Engineer: What does the starting design look like against its target, a GreA/GreB C-terminal domain-containing transcription elongation factor from Bacteroidota?

The target sequence is MKPIITRTDYDTLRNTIMFLPPMQKTKEVQLLFEELQSGDLISDSEIKPDVIRLNSYFEVEDEKTKKVLGYTITLPNDANLQEKKISVLSPLGIALIGFSEGMLVDCALPAGNKKLKILKVEN

The starting 64-residue minibinder is SQLERDKRELEAKLRAVLREYFRARRAGELSPELAERASDVLDMMVLHFGGGMEVYREVEREVQ

Predicted starting complex, target first:
Amino acid sequence: MKPIITRTDYDTLRNTIMFLPPMQKTKEVQLLFEELQSGDLISDSEIKPDVIRLNSYFEVEDEKTKKVLGYTITLPNDANLQEKKISVLSPLGIALIGFSEGMLVDCALPAGNKKLKILKVEN
Amino acid sequence: SQLERDKRELEAKLRAVLREYFRARRAGELSPELAERASDVLDMMVLHFGGGMEVYREVEREVQ
């Protein structure tokens, strides 16, 4: 599946990744940028409210354990663990950006890939 | 940065719970609650920052 991203968010992420310190330009970050380049770009007015975008609040469920995680997806400089703000460039952020409520997304965890169901997106 | 501070703090928490986990496992005293707590902290490290498995392996070797 290809992520859906607004032109505005794409431009913001491109600039953020471009100016990351070299230590933070991981292979995963570069792969995200390539995936976003191949994804569907739409206008801010056309994106549906159920798509995870920058500053969305989302809830996901681990399909095996049924545990629910809730975060706001942000730029790296705004990330804060205590405030439940997760970086878009984190492994979870990379897995979820541009996907919608009801989708199953694979995320690599130590016990193997976990399937995360997107339960809720608030924009 | 706050991201780097959060990573350091979570990594320290991870090492502490993994030491507790491996010591209990070695002693035959591992509870489901401790196993779940260790798993949760490890997943948090992976989801937020990546890594975590190298810390897991380091602590496993340290305790064994």

Analyst: Binder helix 2 makes most of the contacts. Its Glu36 and Asp40 form salt bridges with target Lys67, and its Asp43 with Lys114. Binder Val46, Leu47 and His48 lie against a largely hydrophobic surface of target Tyr71, Leu81, Ile86, Leu92 and Leu109. From helix 1, Asp6 and Leu10 meet target Leu81, while Met53 in helix 3 touches target Pro110. All structures and effects on binding here come from computation, not laboratory measurement.

Engineer: What does Phe49→Tyr do in the binder?

Analyst: Predicted affinity is essentially unchanged, so the starting design remains the incumbent. This helix 2 residue only grazes target Pro91. Tyrosine also brushes target Leu81, and binder Leu3 meets target Pro76, but the hydroxyl finds no partner.

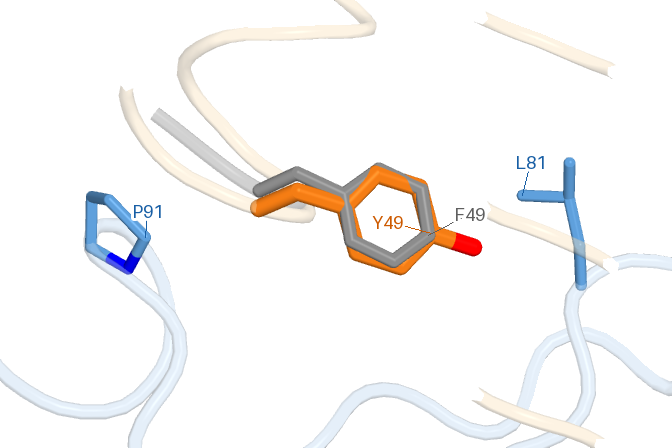
Phe49→Tyr near target Leu81 and Pro91, with the old side chain gray, the new one orange and target residues blue. Here and below, any dashes link polar atoms that lie close in one sampled model; the text follows the consensus of the predictions, so the two can differ.

Engineer: And Leu47→Tyr?

Analyst: This mutation is expected to enhance affinity, and it joins the incumbent. Leucine rests on target Leu92 and Leu109. Tyrosine keeps the backbone hydrogen bond and packing with Leu92, and reaches target Leu69, Cys107 and Lys114. The larger ring probably fills space that leucine leaves open.

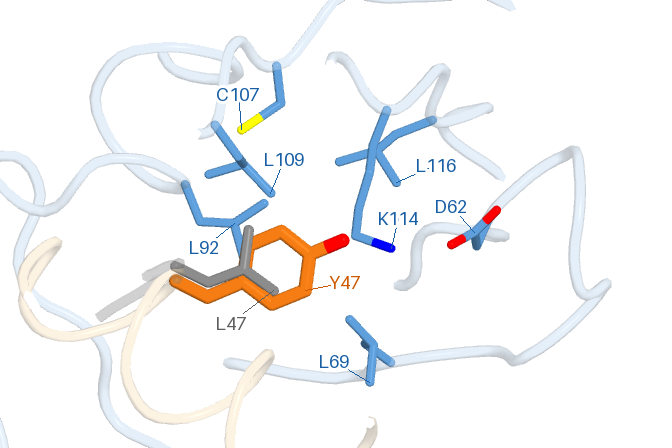
Leu47→Tyr among target Leu69, Leu92, Cys107, Leu109 and Lys114.

Engineer: What about Tyr47→Phe?

Analyst: Predicted affinity decreases, so tyrosine stays. Phenylalanine touches the same target residues and keeps the backbone bond. The hydroxyl evidently matters, though these contacts do not show why.

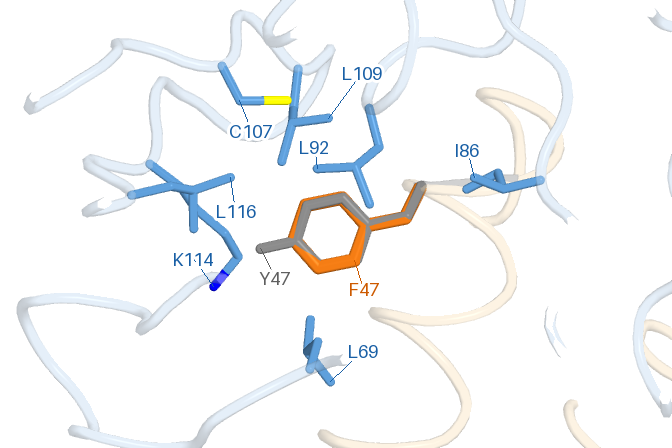
Tyr47→Phe beside target Leu69, Leu92, Cys107 and Lys114.

Engineer: How does Phe49→Tyr fare with Tyr47 present?

Analyst: Here it is expected to reduce affinity and is dropped. Either ring barely reaches target Pro91, leaving the decrease unexplained. A mutation that is neutral in one background need not be neutral in another.

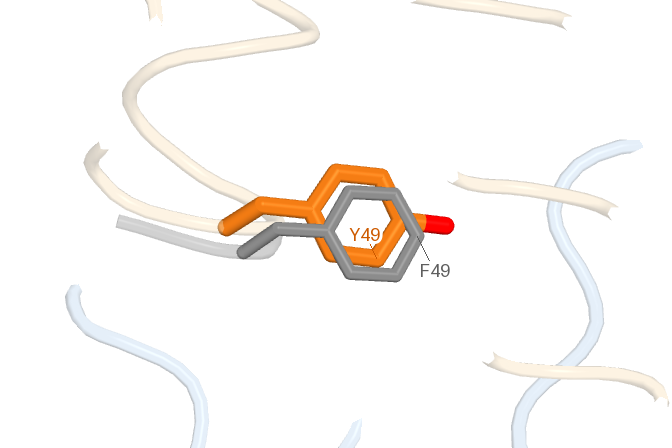
Phe49→Tyr, with no target residue close enough to be drawn.

Engineer: What happens with Glu36→Trp?

Analyst: Predicted affinity decreases sharply, and the incumbent stands. Glutamate pairs with target Lys67, whereas the tryptophan variant cannot be placed reliably on the target. Trading a complementary charge for a bulky neutral ring is a plausible cause.

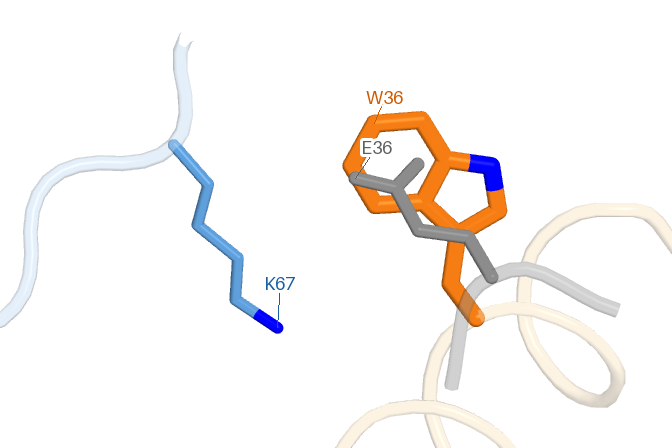
Glu36→Trp next to target Lys67.

Engineer: How about His48→Asn?

Analyst: It is expected to reduce affinity and is not kept. Histidine hydrogen-bonds to target Tyr71 and presses against Tyr71, Leu81 and Ile86. Asparagine preserves the bond but loses the Tyr71 packing, suggesting that a small polar group covers this patch poorly. New links from binder Ser39 and Asp43 to target Lys67 do not compensate.

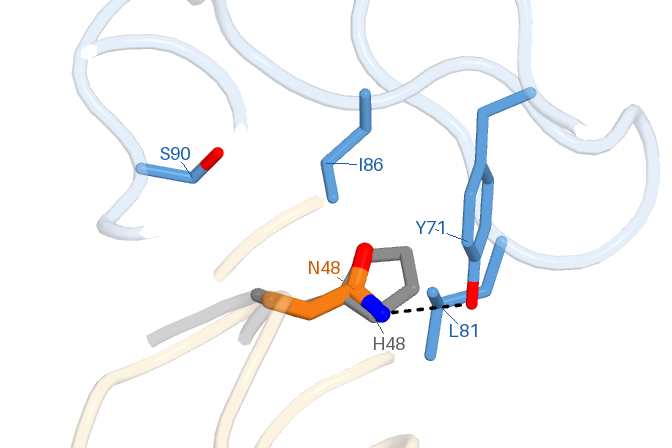
His48→Asn among target Tyr71, Leu81 and Ile86.

Engineer: And His48→Glu?

Analyst: Predicted affinity decreases steeply, so histidine remains. No dependable binding arrangement emerges. Burying a negative charge beside target Leu81 and Ile86 would probably be costly, because it must shed water.

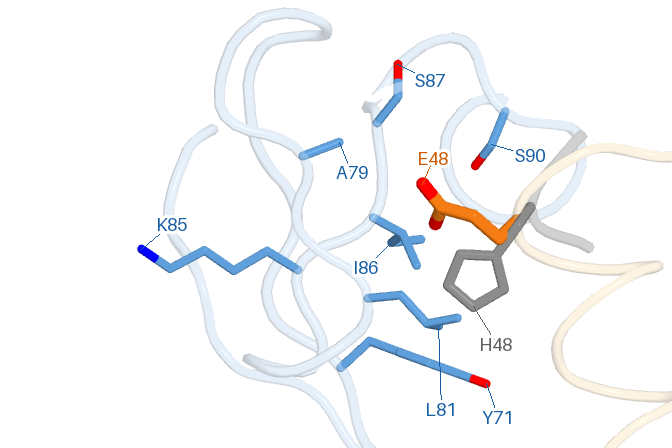
His48→Glu with target Tyr71, Leu81 and Ile86 nearby.

Engineer: What comes of Gln2→Leu, in helix 1?

Analyst: It is expected to reduce affinity greatly and is discarded. Glutamine only skims target loop residues Ala79 and Asn80, yet with leucine the binder's position becomes uncertain. Such faint contacts do not explain so large an effect.

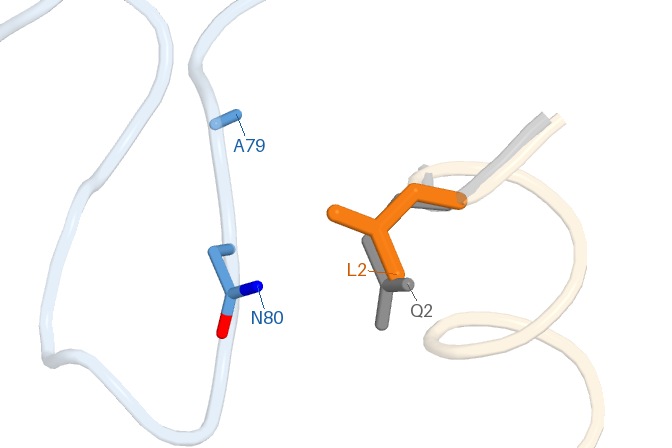
Gln2→Leu overlaid on the incumbent's pose, near target Ala79 and Asn80.

Engineer: What about Gly50→Phe?

Analyst: Predicted affinity decreases markedly, and glycine stays. It sits in the loop after helix 2, just touching target Pro91, and the variant has no trustworthy placement. The loop may need glycine's backbone freedom, or lack room for a ring.

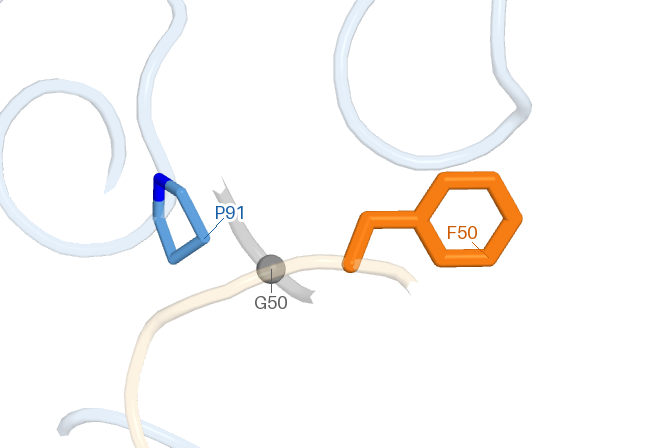
Gly50→Phe overlaid on the incumbent's pose, beside target Pro91.

Engineer: How does His48→Met do?

Analyst: Predicted affinity decreases, leaving the incumbent in place. Methionine covers target Tyr71, Leu81 and Ile86 and extends to Leu92, but gives up the Tyr71 hydrogen bond. Binder Met44 also loses its contact with target Leu81. The flexible chain may not fit snugly enough to repay those losses.

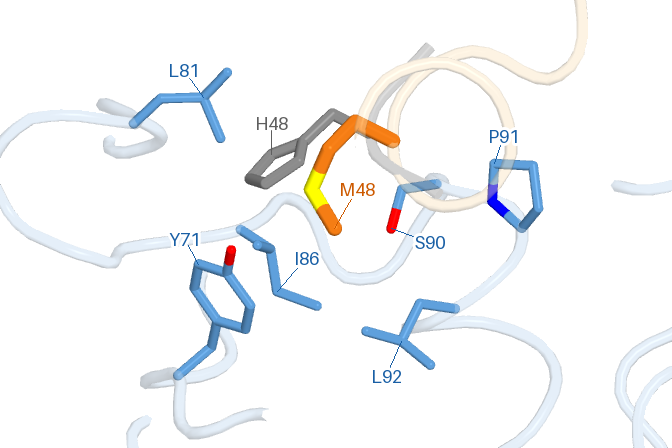
His48→Met among target Tyr71, Leu81, Ile86 and Leu92.

Engineer: And Phe49→Trp?

Analyst: This step is expected to reduce affinity, so phenylalanine stays. The bigger ring still only grazes target Pro91. Binder Ser39 and Asp43 gain links to target Lys67, while binder Met53 leaves target Ala111. The added bulk seems to shift the binder without adding useful packing.

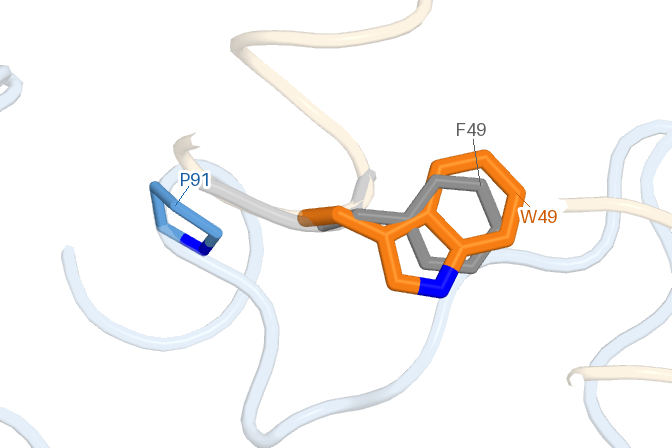
Phe49→Trp near target Pro91.

Engineer: What follows from Met44→Arg?

Analyst: Predicted affinity decreases substantially, and the mutation is set aside. Methionine lies against target Leu81 from helix 2, while the arginine variant yields no credible complex. A charged group likely suits that nonpolar neighbor poorly.

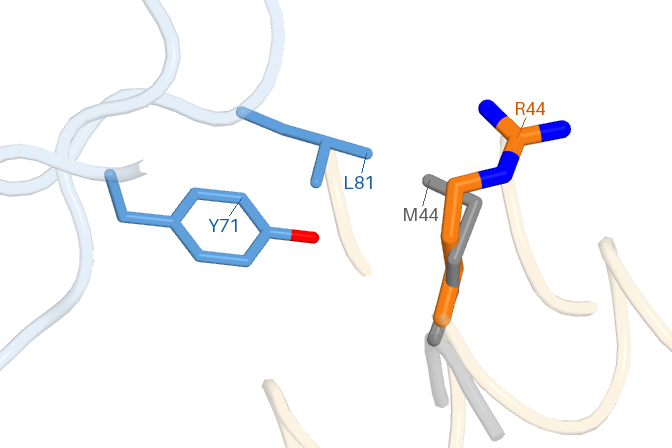
Met44→Arg beside target Tyr71 and Leu81.

Engineer: What about His48→Leu?

Analyst: Predicted affinity increases, making this the incumbent. Leucine gives up the hydrogen bond but still nestles against target Tyr71, Leu81 and Ile86. Since methionine is also nonpolar, leucine's compact, branched shape probably matters too. Elsewhere, binder Tyr47 gains a hydrogen bond to target Asp62 and contact with Leu116, and binder Gln2 settles against target Asn80. Binder Leu10 and Met53 lose their contacts with target Leu81 and Ala111, respectively.

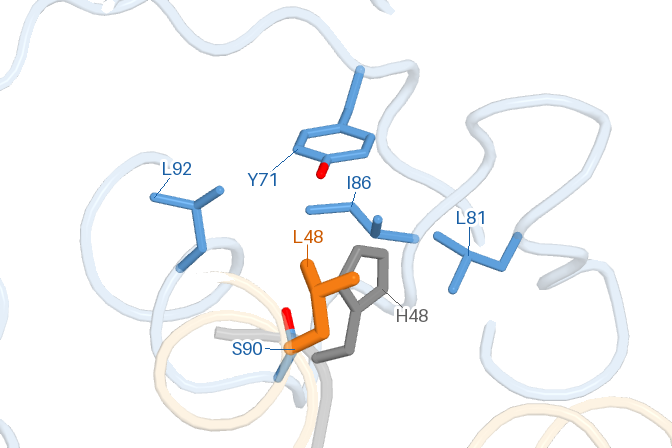
His48→Leu among target Tyr71, Leu81, Ile86 and Leu92.

Engineer: And Val46→Ala?

Analyst: It is expected to enhance affinity and is carried forward. Alanine still touches target Leu109, and binder Glu36 now also lies against target Lys67. The smaller, helix-favoring residue may let helix 2 seat better. The gain comes despite binder Met44 leaving target Leu81 and Tyr47 losing its bond to target Asp62, so neither contact appears essential.

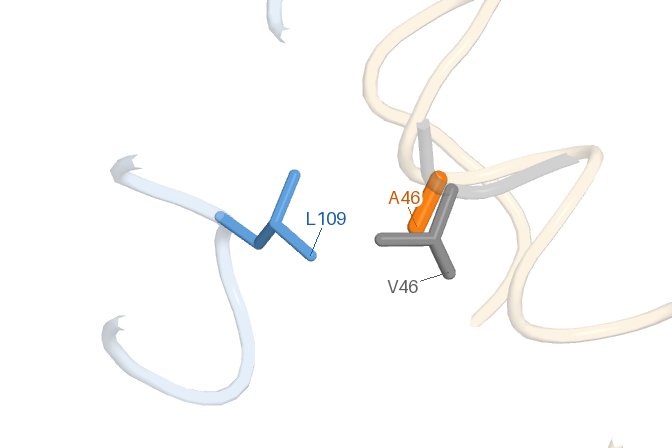
Val46→Ala against target Leu109.

Engineer: What does Asp6→Asn do?

Analyst: Predicted affinity decreases, so aspartate is retained. Both residues touch target Leu81 and hydrogen-bond to its backbone. Asparagine even adds a bond to target Gln82, as does binder Gln2. The contacts do not account for the loss, though a charged carboxylate may make the stronger backbone bond.

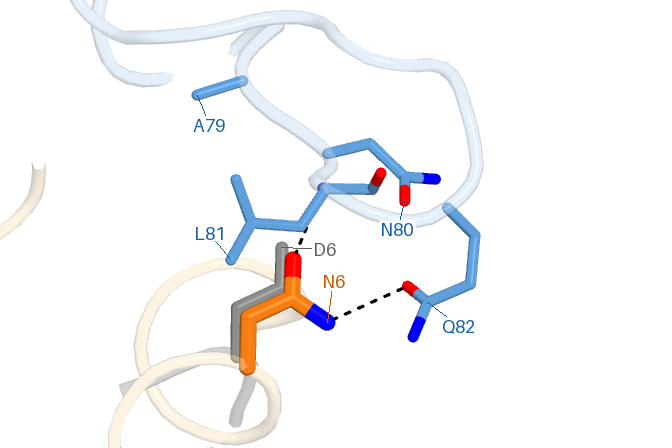
Asp6→Asn near target Asn80, Leu81 and Gln82.

Engineer: And Asp6→Met?

Analyst: It is expected to reduce affinity severely and is not adopted. Methionine lies along target Ala79, Asn80 and Leu81, but the backbone hydrogen bond is gone. Binder Leu48 also loses target Tyr71 and Leu81, suggesting that aspartate helps hold the neighboring interface in position.

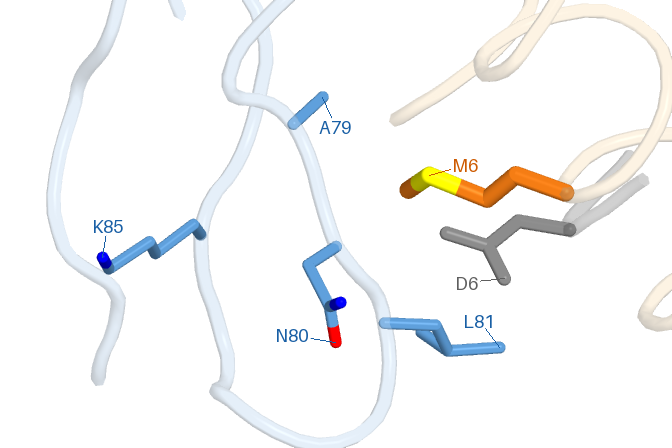
Asp6→Met alongside target Ala79, Asn80 and Leu81.

Engineer: How about Tyr47→Ile?

Analyst: Predicted affinity decreases, and tyrosine stays. Isoleucine keeps the backbone bond to target Leu92 and contacts with Leu92, Leu109 and Lys114, but loses Leu69, Cys107 and Leu116. Like leucine, it seems too short to fill the site.

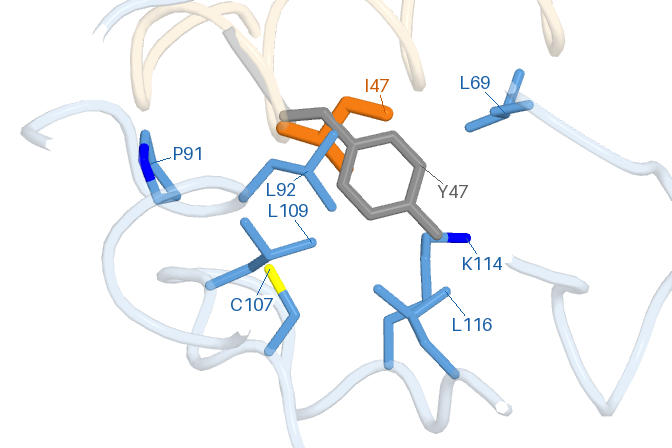
Tyr47→Ile among target Leu69, Leu92, Cys107, Leu109, Lys114 and Leu116.

Engineer: Which design comes out best overall?

Analyst: The one carrying Val46→Ala + Leu47→Tyr + His48→Leu. Its predicted affinity is far higher than the starting design's, and its interface is modelled with confidence.

Its sequence is SQLERDKRELEAKLRAVLREYFRARRAGELSPELAERASDVLDMMAYLFGGGMEVYREVEREVQ

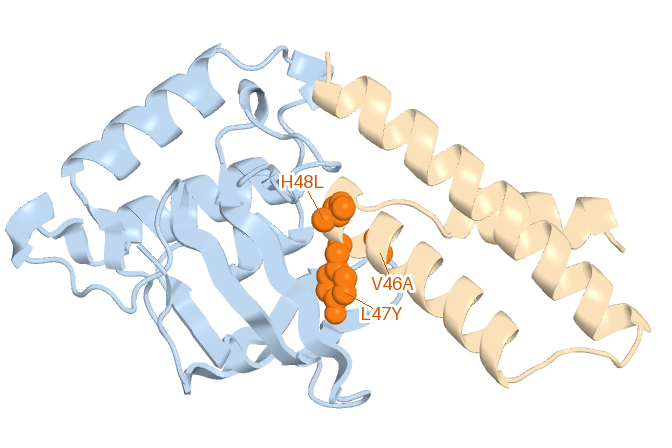
The final complex, with the target pale blue, the binder pale orange and side chains that differ from the start as orange spheres.

Engineer: What does this target want from a binder?

Analyst: The predictions favor a closely fitted hydrophobic center on helix 2. Binder position 47 prefers tyrosine, hydroxyl included, spanning target Leu69, Leu92, Cys107, Leu109, Lys114 and Leu116, with its backbone bonded to Leu92. Position 48 prefers leucine against target Tyr71, Leu81 and Ile86, and position 46 a small alanine beside target Leu109.

Around that center, they favor binder Asp6 bonded to the target's Leu81 backbone, and Glu36 facing target Lys67. Binder Asp40 and Asp43 also pair with target lysines, though neither is varied here. The predictions argue against the charged replacements at 44 and 48, large rings at 36 and 50, anything bigger than phenylalanine at 49, and swapping Gln2 or Asp6 for a hydrophobic residue.